The target was an outer membrane beta-barrel protein from Rudanella.

Target sequence: MKTYLLGLIYSLTFIVSYAQAQSPSSTRFWVSPGIGKATYPSMMIAMAIEPANTKTILSGRFSVNGEWIMHDTPGIRTAEWGLLYGRRLNNILVSAGVSYLSGAARGNYLYTDPNPYLGTGKVYEKINYKTIGIPMEVRYIAALKHVGIGLTAFGNVNTKRSFIGLNVSLYAGKMK

Starting binder sequence: SLEKLLKIFFYFFFKFLPYFMTDDDDEQIKMQREIVKDLKELLKEYPEIFSIFFSFFGDDDDLERLLKAPQ

Here is the predicted structure of the unmutated complex.
């Protein structure tokens, strides 16, 4: 119930911000792939709009983090779909919001594969989970008119598997 | 060079995203073997850049394990 209310508030905020910023060509928008680490290797795709004449950022992110290829079975992993609201302070963007997460963790030990390809060969019970979380991020962006590069400190607080990480992000769109 | 860095960046992005998203353990093992093969080739072609990138995004032991993995 609270998740749908937060989603509605985010949607209404985005619509109102967009309507207020009806001036052409001064709105910023971008897409950003990122690669980094959050305990495990991590990858992110983010999309954002920064309406004209405001410091407001409305963004969405999809991120994954999980054990590199050298892991026991099942590999630990988390996927995250988030909607974030934030503010720009020059080249620094700070955002937080609401997210949906799903992932896999290890339960009880079951047996050991004597001939594993990688890892130790240990096989565990697979525990799938789904949860709601609070995504957070701070982005530093060095941008030209249509492209950019930056660093993103990101995290998610939730009841199943919280994480904090850092990635290198690329940017394409209308950055200035 | 910038082109080399971008190539490695997008290779990791497009190869590993499906790997982390698959729920099928058998498909994950198939992807794992393909990734190991590709990483060994990338290490040969771009040793300096890939080594730095791998150290930043992986564990110290991961490079050694990669080199020992069968093809």
């Amino acid at each position: 119930m609270k998740t749908y209310l937060l989603g509605l508030i985010y949607s209404l905020t985005f619509i109102v911000s967009y309507a207020q910023a009806q001036s052409p060509s001064s709105t910023r928008f971008w897409v950003s792939p990122g690669i980094g680490k959050a305990t495990y290797p991590s990858m992110m795709i983010a999309m954002a709009i920064e309406p004209a004449n405001t410091k407001t950022i409305l963004s969405g992110r999809f991120s994954v983090n999980g054990e590199w290829i050298m892991h026991d079975t099942p590999g630990i992993r988390t996927a995250e779909w988030g909607l974030l609201y934030g503010r720009r302070l020059n080249n620094i963007l700070v955002s937080a919001g609401v997210s949906y997460l799903s992932g896999a963790a290890r339960g009880n030990y079951l047996y050991t594969d004597p001939n594993p390809y990688l890892g130790t060969g240990k096989v565990y019970e697979k525990i799938n989970y789904k949860t709601i979380g609070i995504p957070m991020e701070v982005r530093y962006i060095a941008a030209l008119k249509h492209v950019g590069i930056g660093l993103t400190a990101f995290g998610n607080v939730n009841t199943k598997r919280s994480f904090i990480g850092l990635n290198v992000s690329l940017y394409a769109g209308k950055m200035k | 060079s910038l082109e080399k860095l971008l190539k490695i960046f997008f290779y990791f992005f497009f190869k590993f995203l499906p790997y982390f998203m698959t729920d099928d353990d058998d498909e994950q093992i198939k992807m794992q073997r393909e990734i190991v093969k590709d990483l060994k080739e990338l290490l040969k072609e771009y040793p300096e850049i890939f080594s730095i990138f791998f150290s930043f995004f992986g564990d110290d032991d991961d490079l050694e394990r990669l080199l020992k993995a069968p093809q």

All structures and binding outcomes here were predicted, with no affinity measurements behind them.

The first candidate, F16S/Y19L/F20L in binder helix 1, ranked lower than the starting design, which remained the baseline. S16 hydrogen-bonded to target W68 but no longer reached I69. L19 traded the tyrosine's contacts with target I69 and H71 for W68, and L20 kept its nonpolar neighbors but lost a backbone hydrogen bond to target R77. Removing three aromatic rings together may have cost too much packing.

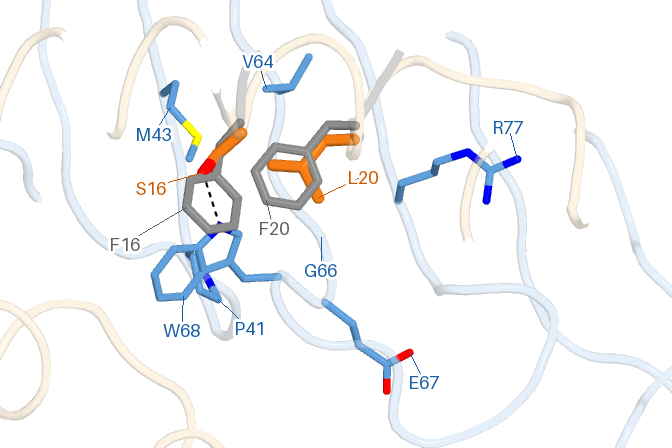
F20L and F16S near target M43, V64, W68 and R77, with old side chains in gray, new ones in orange and target residues in blue. In every panel, a dashed line is a polar contact in that particular model; only those that persist from model to model count as bonds in the text.

With F9V/Y19W/R33L, computed binding went down sharply, and no reliable bound arrangement emerged. In the baseline, binder F9 covered target strand residues P33, G34, I35 and L170, Y19 met the loop at I69 and H71, and R33 in helix 2 lay against target Y117. Valine may have been too short for the strand patch, but the mutations could not be judged separately.

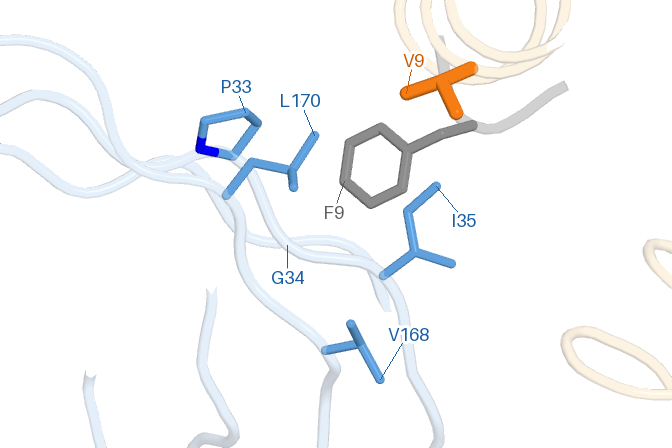
F9V near target P33, G34, I35 and L170.

F13M/F20L/M21A, all in helix 1, raised predicted affinity and became the baseline. M13 retained target P33, I35, M43 and I45, giving up only M44. L20 stayed on target V64 and G66 but lost M43 and R77, while A21 still touched F62. Binder L17 shifted from V64 to M43 and I45. Slimmer nonpolar side chains may have seated the helix better against the strands, though no single mutation could be credited.

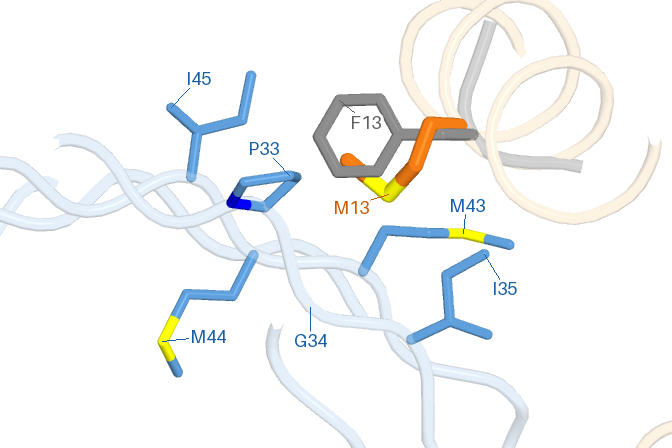
F13M near target P33, I35, M43 and I45.

F12D was expected to reduce affinity greatly and was dropped. This helix 1 phenylalanine had only grazed target I35, M43 and W68, and aspartate brushed just the first two. So small a contact change hardly explained the result. A likely cost was placing a charge, which needs water or a polar partner, in nonpolar surroundings.

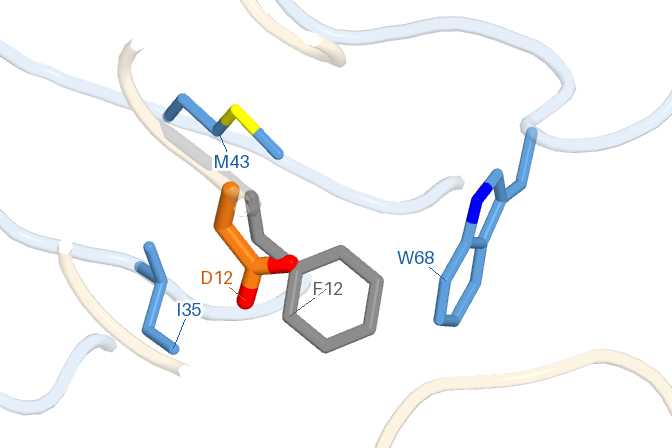
F12D near target I35, M43 and W68.

For F57A in helix 3, predicted binding was reduced, so the baseline stood. The ring had spanned target I35, P41, M43 and W68, whereas alanine reached only W68. In this background, the lost hydrophobic packing apparently went uncompensated.

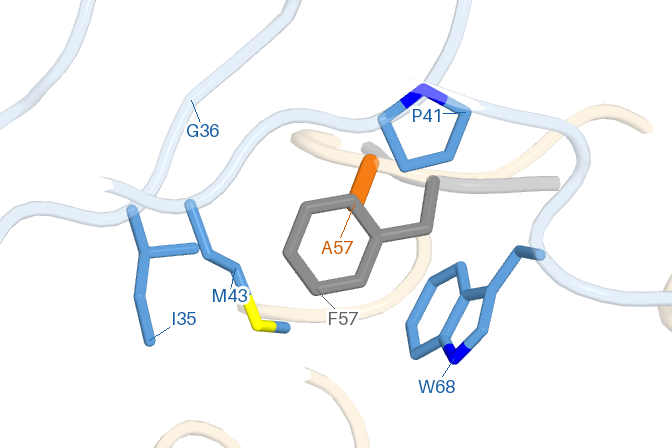
F57A near target I35, P41, M43 and W68.

M13R ranked far lower and was discarded, having yielded no dependable model of the complex. Binder M13 had sat among target P33, I35, M43 and I45. These side chains offered nothing to balance a positive charge, which probably made arginine costly to bury.

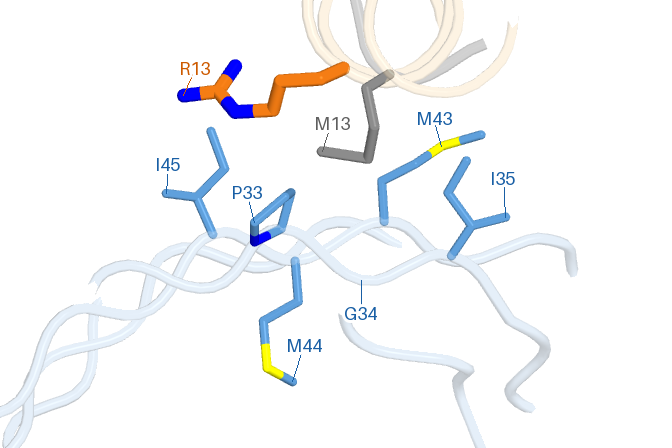
M13R, overlaid on the baseline's pose, near target P33, I35, M43 and I45.

F16S/F53L/L66V left predicted binding essentially unchanged and was not adopted. S16 again lost target I69 and hydrogen-bonded to W68, while staying against M43. Position 53 in helix 3 had no consistent target contact with either residue, and position 66 in helix 4 switched from target M70 to I69. The ring at binder position 16 therefore seemed dispensable, at least in this combination.

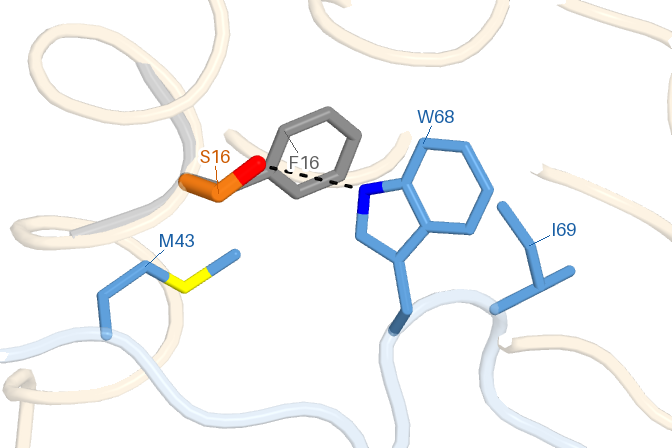
F16S near target M43, W68 and I69.

Computed binding went up with L17M/Y19L/L66V, which became the new baseline. M17 kept target M43, I45 and F62 and added V64, plausibly because its longer, flexible chain could follow the strand surface. L19 exchanged target I69 and H71 for W68, and V66 moved from M70 to I69. Binder Q28 also gained a hydrogen bond to the backbone of target G75. Y19L and L66V had each appeared in a candidate that brought no gain, making L17M an appealing but unproven explanation.

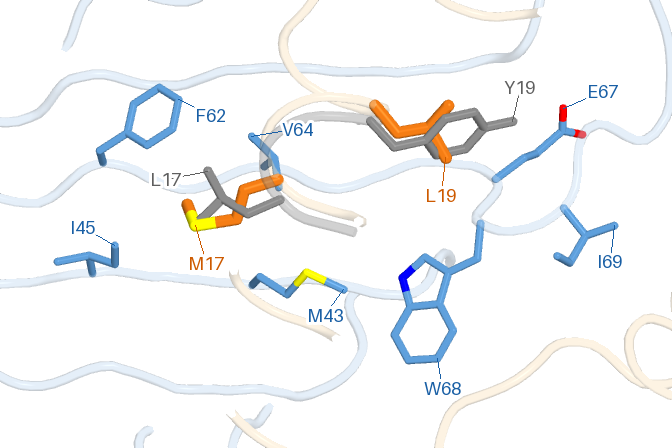
L17M and Y19L near target M43, I45, F62, V64 and W68.

Predicted affinity was much lower for Q32F in helix 2, and it was rejected. Glutamine had hydrogen-bonded to the backbone of target W68 and M70 while resting against I69, M70 and L118. Phenylalanine preserved that packing and added Y117, but could form neither bond. Satisfying the loop's backbone apparently mattered more than adding hydrophobic surface.

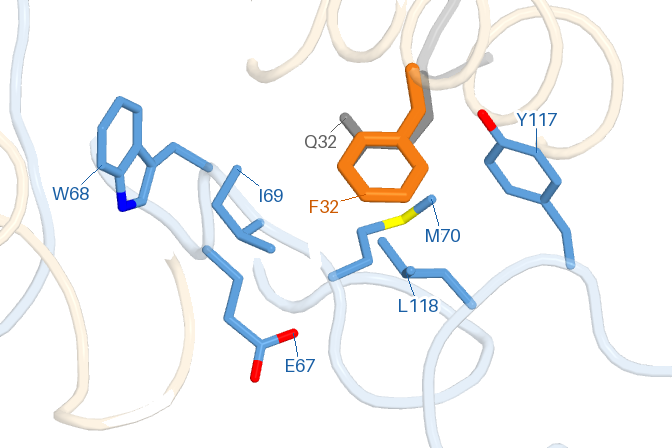
Q32F near target W68, I69, M70, Y117 and L118.

F12Y/F16H/Q32M was expected to reduce affinity substantially, and the baseline was kept. Y12 retained target I35 and W68, and H16 added P41 to M43 and W68, although both made helix 1 more polar. M32 reproduced the glutamine's packing without its hydrogen bonds to the target backbone. This agreed with the loss seen for Q32F, but the other two mutations may have contributed.

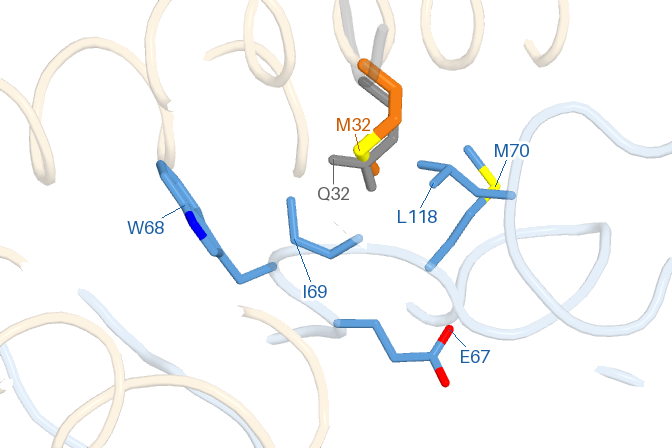
Q32M near target W68, I69, M70 and L118.

L20F/A21M/L63E ranked lower and was set aside. F20 added target M43, E67 and W68 to the leucine's contacts, M21 settled against target F62, and position 63 in helix 4 stayed clear of the target. Binder Q32 and R65 each lost an interaction with target I69. Extra bulk on helix 1 may have disturbed the fit to that loop, though the glutamate could also have affected the binder's own fold.

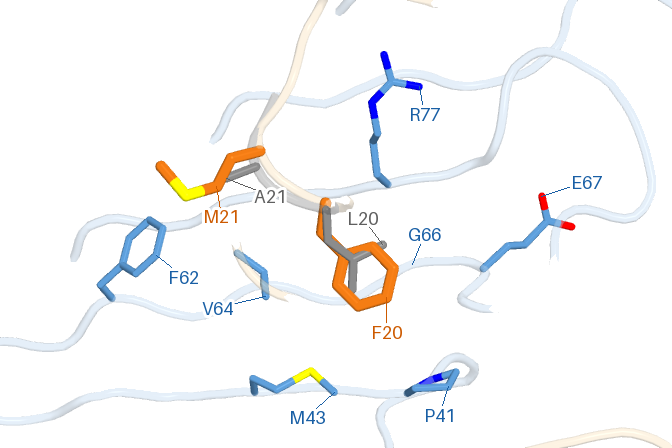
L20F and A21M near target M43, F62, V64, G66 and R77.

With F10L/F57Y/R65E, predicted binding was strongly reduced, and none of the three was kept. L10 in helix 1 lost target P33. Y57 left target W68 but gained K37, P41 and a hydrogen bond to the backbone of G36. In helix 4, R65 had hydrogen-bonded to the backbone of target I69 and M70, whereas E65 only skimmed the loops. Glutamate cannot donate such bonds to backbone carbonyls, making it a plausible contributor.

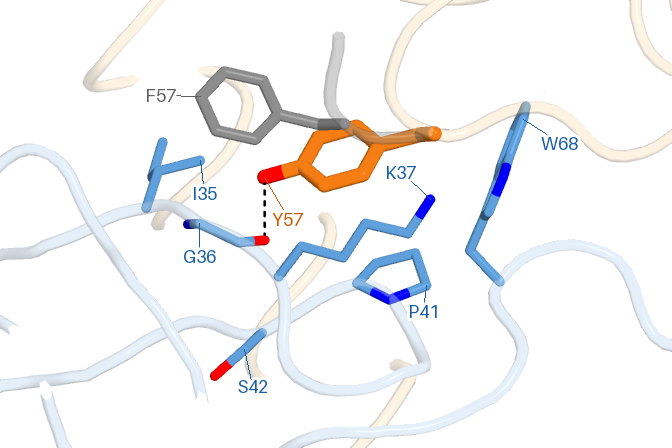
F57Y near target I35, G36, K37, P41 and W68.

L20E/Q32F/R33H sent computed binding far down and was abandoned, with no trustworthy pose to inspect. It put a charge where binder L20 had lain across target V64, N65, G66 and R77, removed the hydrogen-bonding amide of Q32, and replaced the arginine beside target Y117. Q32F alone had already caused a large predicted loss, so the roles of the other two remained uncertain.

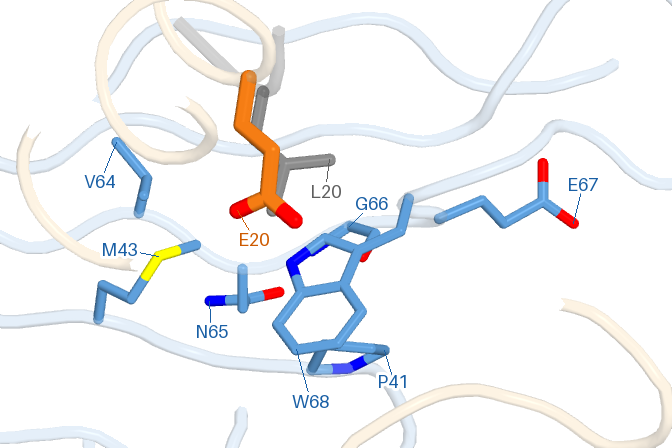
L20E near target M43, V64, N65 and G66.

F57A, now made on the baseline carrying L17M/Y19L/L66V, was expected to enhance affinity and was carried forward. Alanine gave up target I35 but kept G36 and W68. Neighboring binder F56 gained target G36 and V168, and binder D61 formed a hydrogen bond to target H71. Unlike in the earlier background, F57 had not been engaging P41 or M43, so there was probably less to lose, and removing the ring may have let helix 3 settle differently.

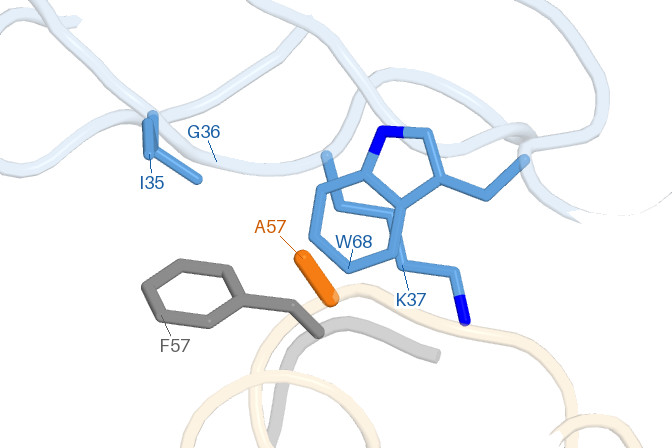
F57A near target I35, G36, K37 and W68.

For F9Y/L20F/A57F, predicted affinity was far lower, leaving the baseline in place. Y9 kept its packing and added hydrogen bonds to the backbone of target P33 and V168. F20 spread onto target P41, M43, E67 and W68 but left R77, and F57 reached I35 and P41. Meanwhile, binder Q32 lost its bond to target M70, and binder F53 and F56 lost target I35 and V168, respectively. The larger side chains may have displaced more useful interactions than they supplied.

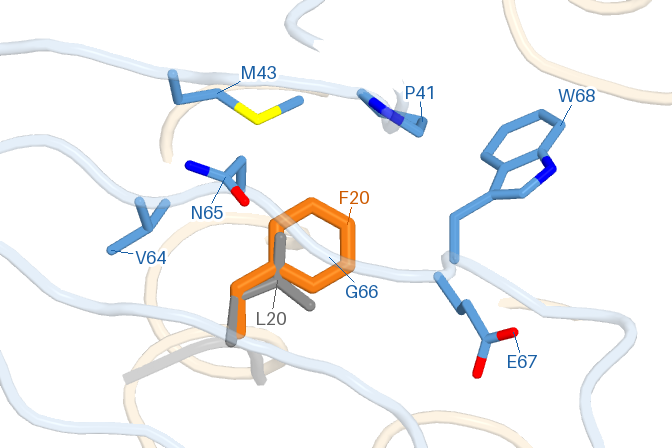
L20F near target P41, M43, V64, G66 and W68.

The best design overall carried F13M/L17M/Y19L/F20L/M21A/F57A/L66V. It ranked far higher than the starting design, and its interface was predicted with confidence.

Final binder sequence: SLEKLLKIFFYFMFKFMPLLATDDDDEQIKMQREIVKDLKELLKEYPEIFSIFFSFAGDDDDLERVLKAPQ

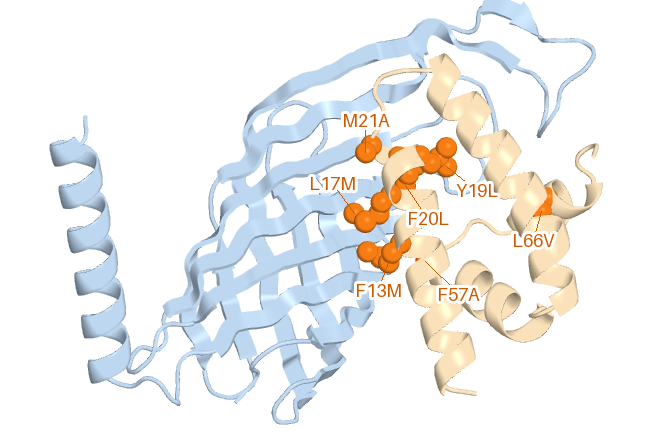
The final complex, with the target in pale blue, the binder in pale orange and side chains that differ from the start as orange spheres.

Against this target, the predictions favored a nonpolar helix 1 laid across the barrel strands. Binder F9 and F10 covered the area around target P33, F12 and F16 met W68, and M13 and M17 fitted the patch around M43 and I45. The compact pair L20 and A21 lay by target V64 and F62, although their benefit was seen only alongside M13. Position 57 depended on context, with alanine preferred in the design where binder F56 could take up contacts with target G36 and V168.

At the target's loops, the predictions favored hydrogen-bonding side chains, most clearly glutamine at binder position 32 for the backbone of W68 and M70, and more tentatively arginine at 65 for I69, M70 and H71. Binder D25 paired with target R77 and K126, and binder R33 and V36 rested against target Y117, though none was tested alone. The clearest things to avoid were aspartate at binder position 12, arginine at 13 and a nonpolar replacement for Q32. Combinations that restored phenylalanine at 20 also ranked lower, even though the ring itself touched more of the target.